User: The target is a methylated-DNA--protein-cysteine methyltransferase from Chloroflexota: MNEAFSFDSAIGRITLYCTEAGISQVNLGGSHTELRINNISPILLEASCQINEYLNRQRQVFDLPLDWTAIQGFQRDVLDLTRQIAFGEVLTYGEIARRLGKPAASRAVGAALGRNPMPLLIPCHRVVAANRSLTGYSAADGIKTKAWLLTLEGGKVVGQKLV

The starting minibinder is: MSENDKKVVEMLLKEAEKIKKEALAKGDKVGISRAVFLFIQAKRILAERNNSSEEAKKDKAEYHQMVREGASYEEIIKILDKLEKKLKN

Structure prediction before any mutation:
Amino acid sequence: MNEAFSFDSAIGRITLYCTEAGISQVNLGGSHTELRINNISPILLEASCQINEYLNRQRQVFDLPLDWTAIQGFQRDVLDLTRQIAFGEVLTYGEIARRLGKPAASRAVGAALGRNPMPLLIPCHRVVAANRSLTGYSAADGIKTKAWLLTLEGGKVVGQKLV
Amino acid sequence: MSENDKKVVEMLLKEAEKIKKEALAKGDKVGISRAVFLFIQAKRILAERNNSSEEAKKDKAEYHQMVREGASYEEIIKILDKLEKKLKN
Repeated sequence: MNEAFSFDSAIGRITLYCTEAGISQVNLGGSHTELRINNISPILLEASCQINEYLNRQRQVFDLPLDWTAIQGFQRDVLDLTRQIAFGEVLTYGEIARRLGKPAASRAVGAALGRNPMPLLIPCHRVVAANRSLTGYSAADGIKTKAWLLTLEGGKVVGQKLV
Repeated sequence: MSENDKKVVEMLLKEAEKIKKEALAKGDKVGISRAVFLFIQAKRILAERNNSSEEAKKDKAEYHQMVREGASYEEIIKILDKLEKKLKN
């Protein structure tokens, strides 16, 4: 049974979804979501608290079960690598492609990151272009949210470029 | 207010009280901040369903300022106390 919980945060309204296997989707800045409630899942409450702690600079690493069952193939490979990028660090799309043994696949890496179902928990905001341009972000206020998250993590963003 | 909204608010308040008690016993700043977050979400739901959004906006603004400024343990405790008094009225 799928459950959902919405809460307000420093980056707008966040809606979390879970399955029996863990957190399955994070929606940043989306429309209000119907909550399925007899009881709020303990996983959703814990996840909301950890995300709030991250946004308050009180947490750098999430300790939450994630449901990967809907993430397959090349997208799974991209998101597995992206999950390992540490707080305050970045990789480029090309570096991810190279590490996957597919150095010509930078655009496909970008497409896979754009379909990330669990932003923040899988930190796609930590992936930038070769010239360190932020280029895009498919959630919330787009590049503004990406810049805010990189700044939260100790980076400096000038003109949509991580300097 | 719907029965579902009441259950959500009750669960948020129950969890916030549990976390508050544990965090106060330990002087745990992160735990107090977590309790404040949950109380704010409960107030948000109450305000949205009772058309009393101005107080919720003020509480949200204070919380945002706490986040932005890196509030001390004592400052978070003050926010927590204020939120609890408002919720008990």

How does it sit?

Advisor: All structures and binding outcomes here come from computed models, not measurements. The binder's first helix lies against target Phe5, Ile37, Ile40 and Leu45. Its second runs from target Glu53 and Gln58, past Cys49 and Phe7, to Asp8 and Arg13. Its third touches target Asp8, Ala10, Asn52 and Asn56.

User: Binder Arg34 forms salt bridges with target Glu46 and Glu53 and touches Cys49, while binder Tyr63 hydrogen-bonds to target Asn52. What is the expected outcome of R34E with Y63Q?

Advisor: Probably greatly diminished binding, with no reliable placement on the target. Glutamate would face two like charges, and the shorter glutamine may not reach Asn52. Either could be responsible.

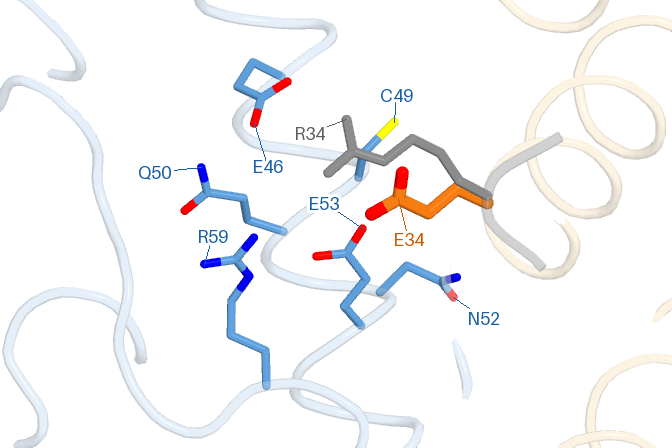
R34E, laid onto the earlier pose near target Glu46 and Glu53, with the old side chain gray, the new orange and target residues blue. Each close-up shows one of several predicted models, with close polar atoms joined by dashes; the text goes by what most predictions agree on, which may be fewer bonds.

User: Binder Phe37 rests against target Phe7, Ser48, Cys49 and Asn52, and binder Lys60 pairs with target Asp8. Is the F37E, K60R variant a poorer binder than the starting design?

Advisor: Yes, it is predicted to be far poorer, and its position is uncertain. Arginine preserves the positive charge, so the likelier cause is replacing a well-packed ring with a carboxylate that is costly to bury.

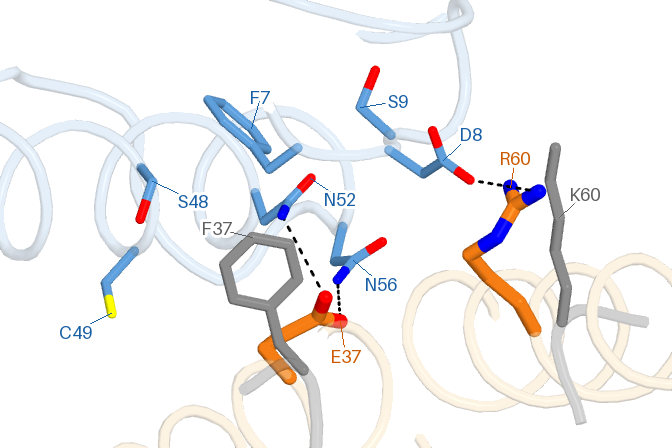
F37E and K60R with target Phe7, Asp8, Cys49 and Asn52.

User: In what direction would L12K, R34G and H64N move binding? Binder Leu12 touches target Phe5, Arg34 makes its salt bridges, and binder His64 touches target Ala10.

Advisor: Sharply downward, the prediction says, with no convincing complex. Glycine removes the salt bridges and tends to destabilize helices, while lysine brings charge to a nonpolar contact. Their shares cannot be separated.

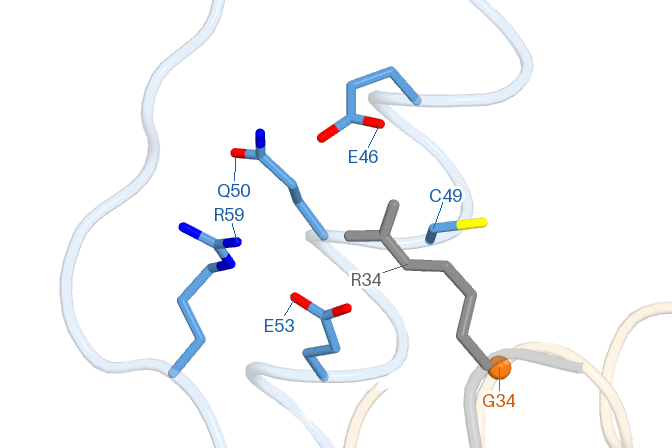
R34G, laid onto the earlier pose near target Glu46, Cys49 and Glu53.

User: Rate K29L with L38I. Binder Lys29 has no lasting target contact, and binder Leu38 touches target Cys49.

Advisor: Neutral, most likely, so the starting design remains the current lead. Ile38 touches target Leu45 as well as Cys49, Leu29 grazes target Gln58, and binder Asn4 gains a hydrogen bond to the backbone of target Asn38. However, binder Leu12 leaves target Phe5, and binder Arg44 stops packing against target Asp8. The gains and losses may cancel.

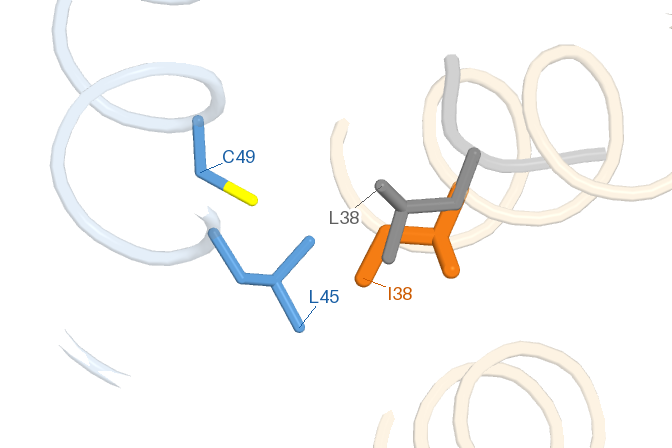
L38I with target Leu45 and Cys49.

User: Binder Val8 nestles against target Ile37 and Ile40, while Phe37 and Leu38 both meet target Cys49. Evaluate V8Y, F37L and L38V together: better, worse or equivalent?

Advisor: A much worse binder by prediction, with no dependable pose. Tyrosine may crowd its site, while the two smaller side chains may leave a gap over Cys49. Hydrophobic character alone seems insufficient without the matching shape.

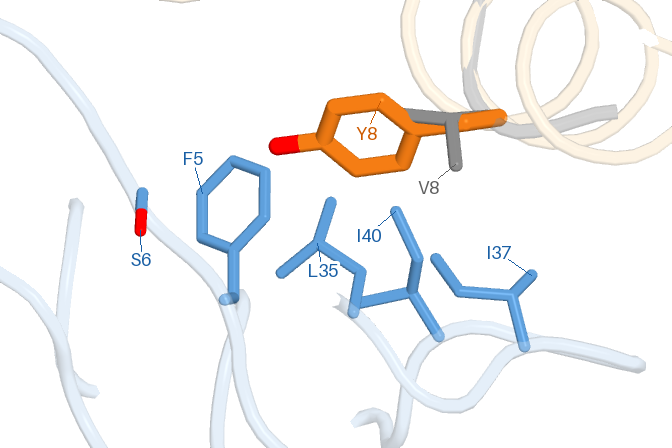
V8Y, laid onto the earlier pose near target Phe5, Ile37 and Ile40.

User: Binder Ile19 makes no regular target contact, and binder Val30 touches target Glu53 and Gln58. Statement: I19V with V30I would impair recognition. True?

Advisor: Not true; recognition is predicted to improve, and this variant becomes the current lead. Val19 stays off the interface, and Ile30 keeps the same partners. Its extra carbon may fit more snugly against their side chains, though the contacts do not settle which edit helps.

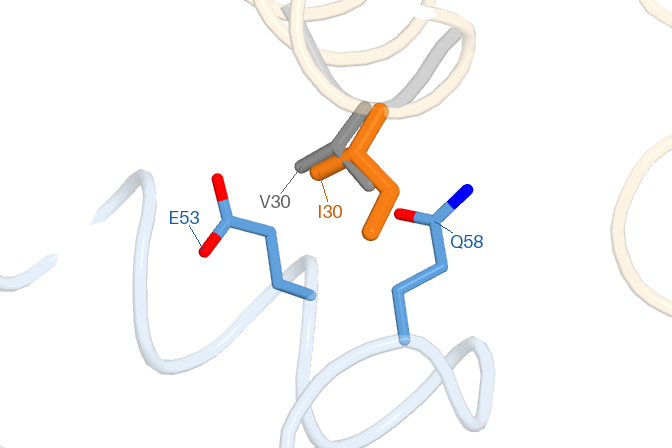
V30I with target Glu53 and Gln58.

User: What is the expected outcome of V36T, I40L and K60S? Binder Val36 and Ile40 do not consistently touch the target, and Lys60 has its salt bridge to target Asp8.

Advisor: Probably improved binding, and all three edits carry forward. None of the new residues holds a target contact, so that salt bridge appears dispensable. Elsewhere, binder Val67 gains target Gln58, and binder Arg68 gains target Leu55 and Asn56. The third helix may settle differently, but no single edit can be credited.

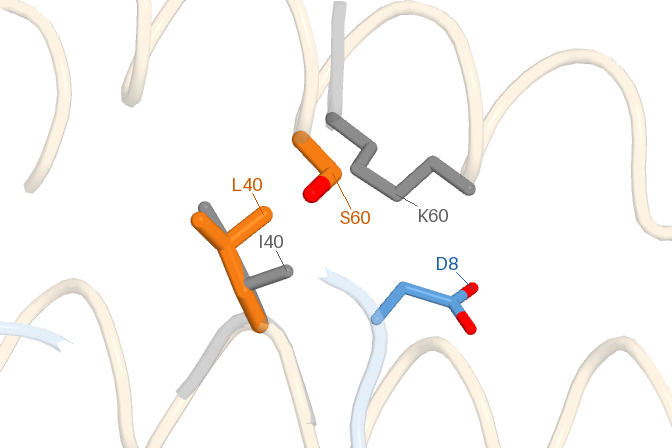
K60S and I40L with target Asp8.

User: Binder Arg68 now lies against target Leu55, Asn56 and Trp148, and Arg34 still bridges target Glu46 and Glu53. Is the R34K, R68K variant poorer than the current lead?

Advisor: Yes, a poorer binder in the model. Lys34 keeps only target Cys49, and Lys68 loses its hold. Binder Val67 also leaves target Gln58, though binder His64 gains target Ser9. Both charges are preserved, which suggests that arginine's reach and broad, hydrogen-bonding tip matter at one or both sites.

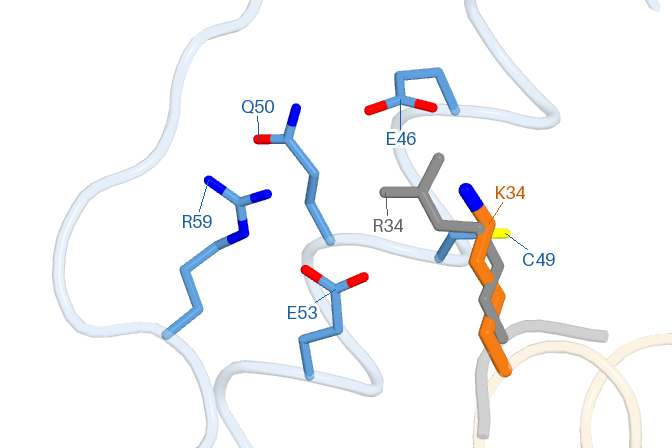
R34K with target Glu46, Cys49 and Glu53.

User: In what direction would V8F with I45L move binding? Binder Val8 touches target Ile37 and Ile40, and binder Ile45 brushes target Leu35 and Ile37.

Advisor: Downward, as modelled. Phe8 adds target Phe5 and Leu35 to its partners, and Leu45 brushes only Leu35. Binder Asn4 loses a hydrogen bond to the backbone of target Ile37. The ring may nudge the first helix out of place, which would also fit the earlier variant with tyrosine here.

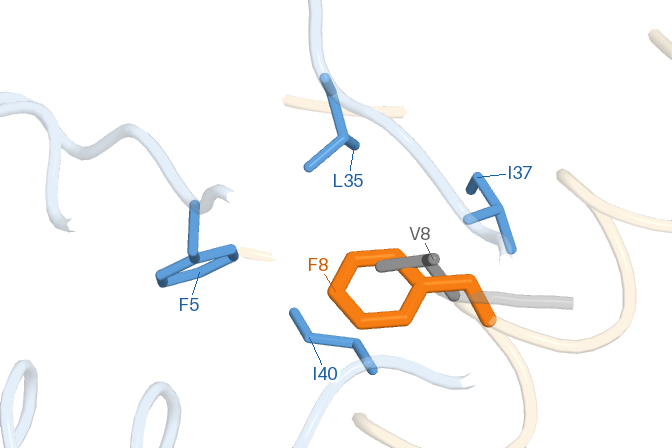
V8F with target Phe5, Leu35, Ile37 and Ile40.

User: Rate S53P with V67M. Binder Ser53 has no persistent target contact, and binder Val67 touches target Asn56 and Gln58.

Advisor: Beneficial, most likely, making this variant the current lead. Pro53 stays off the interface, and Met67 touches only Asn56. Binder His64 gains target Ser9, while Arg68 lets go of target Leu55 and Asn56. These contacts do not explain the gain. Proline might steady the start of the third helix, or flexible methionine might fit Asn56 better.

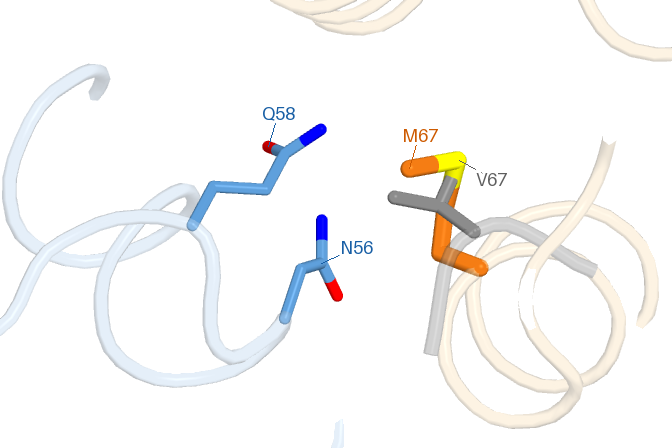
V67M with target Asn56 and Gln58.

User: Binder Ser33 hydrogen-bonds to target Gln58, and Phe37 still covers the patch around target Cys49. Evaluate S33N with F37R: better, worse or equivalent?

Advisor: A far worse binder, the model predicts, with no trustworthy pose. Arginine would put a charge where the ring packs, and asparagine may disturb the bond to Gln58. The earlier variants lacking Phe37 make its loss the main suspect.

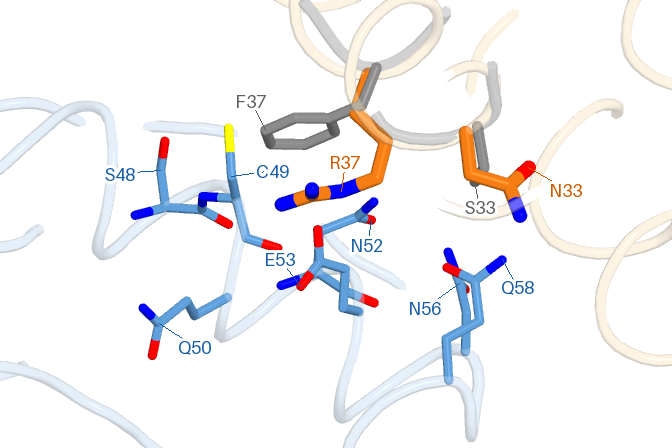
F37R and S33N, laid onto the earlier pose near target Cys49, Asn52 and Gln58.

User: Binder Asn4 hydrogen-bonds to the backbone of target Ile37 and touches Asn38, while binder Lys57 has no stable contact. Statement: N4D with K57Q would impair recognition. True?

Advisor: Not true; predicted recognition stays about steady, and the current lead stands. Asp4 touches both target residues without the hydrogen bond, and Gln57 remains off the interface. That bond seems to contribute little, so its loss may not explain the V8F variant either.

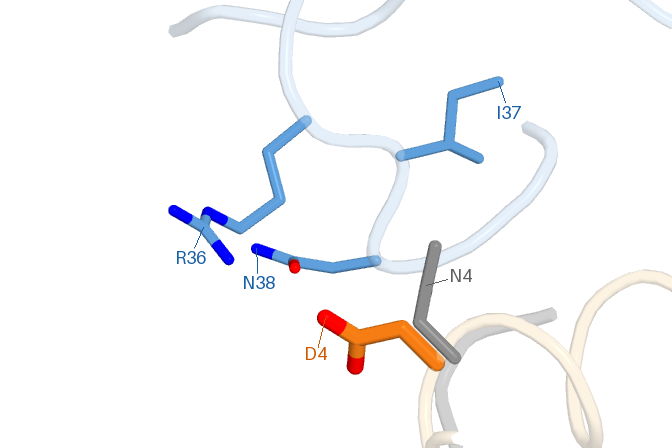
N4D with target Arg36, Ile37 and Asn38.

User: What is the expected outcome of N4L with E48M? Asn4 sits as before, and binder Glu48 forms a salt bridge with target Arg13, close to the like-charged target Asp8.

Advisor: Probably diminished binding. Leu4 touches target Ile37 and Asn38, and Met48 merely grazes target Glu34. Since aspartate at position 4 gave up the same hydrogen bond without evident cost, the lost salt bridge is the likelier cause, although leucine may contribute.

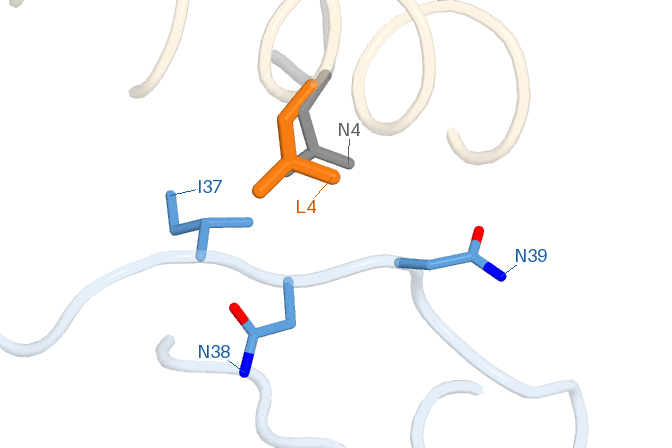
N4L with target Ile37, Asn38 and Asn39.

User: Binder Phe37 contacts target Phe7, Ser48, Cys49 and Asn52, and binder Arg49 has no lasting contact. Is the F37N, R49Y variant poorer than the current lead?

Advisor: Yes, it is predicted to be poorer. Asn37 keeps only Asn52, now with a hydrogen bond, and Tyr49 stays off the interface. Among other shifts, binder Arg44 trades its bond to the backbone of target Ser6 for a salt bridge with Asp8, and binder His64 hydrogen-bonds to target Asn56. These polar gains apparently cannot replace the ring's broad packing.

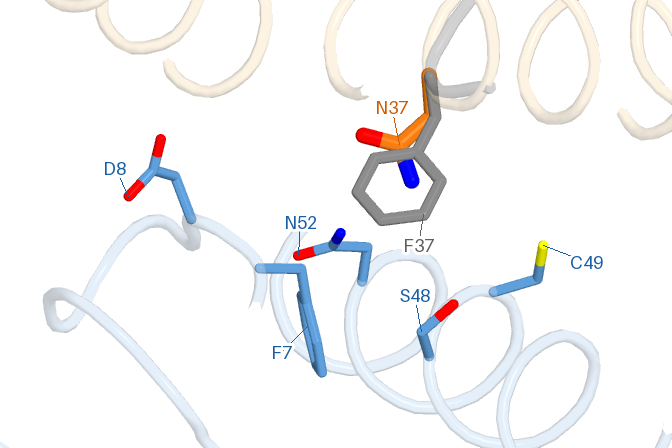
F37N with target Phe7, Ser48, Cys49 and Asn52.

User: In what direction would I45F with H64V move binding? Binder Ile45 now grazes target Phe5, and binder His64 rests on target Ser9 and Ala10.

Advisor: No clear direction; predicted binding stays put. Phe45 grazes target Ile37, and Val64 keeps both loop contacts, suggesting that histidine's ring is not essential. Binder Gln41 gains target Phe5, while Arg44 loses its packing against target Asp8. Neither edit carries forward.

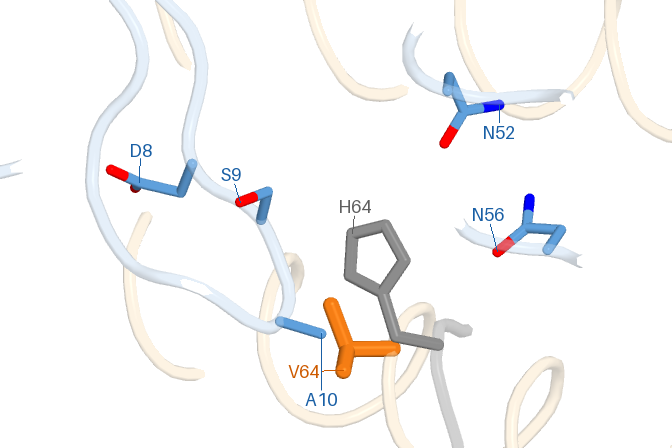
H64V with target Ser9 and Ala10.

User: Which design is best overall?

Advisor: The current lead, carrying I19V, V30I, V36T, I40L, S53P, K60S and V67M. It is predicted to bind far better than the start, with a confidently modelled interface.

Its sequence is: MSENDKKVVEMLLKEAEKVKKEALAKGDKIGISRATFLFLQAKRILAERNNSPEEAKKDSAEYHQMMREGASYEEIIKILDKLEKKLKN

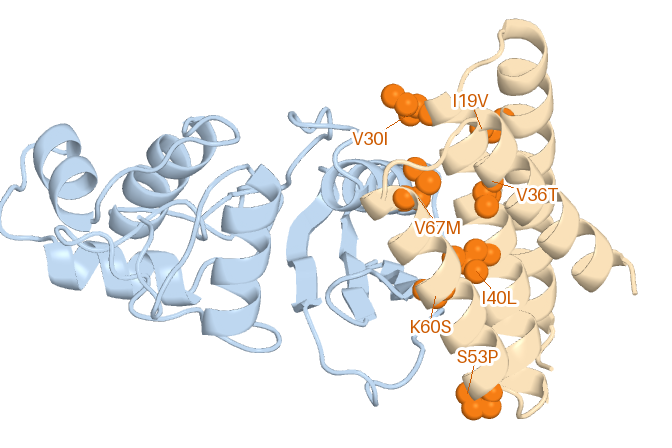
The final complex, with the target pale blue, the binder pale orange and side chains that differ from the start as orange spheres.

User: What does this target want from a binder?

Advisor: The predictions favor a second helix with phenylalanine at 37 over target Phe7 and Cys49, arginine at 34 bridging target Glu46 and Glu53, and glutamate at 48 facing target Arg13. Leucine or isoleucine suits binder position 38. On the first helix, they favor a compact valine at 8, with Met11 and Leu12 covering target Phe5, Ile40 and Leu45.

Binder Ile30 against target Glu53 and Gln58, and Met67 against target Asn56, belong to improved variants, and the best design keeps Tyr63 hydrogen-bonded to target Asn52 and Asn56. Binder positions 4, 45 and 64 tolerate some change, and 60 needs no positive charge.

Every variant combines edits, so these assignments are inferences. The predictions argue against replacing Phe37, swapping Arg34 even for lysine, removing the charge at 48, or placing an aromatic ring at 8.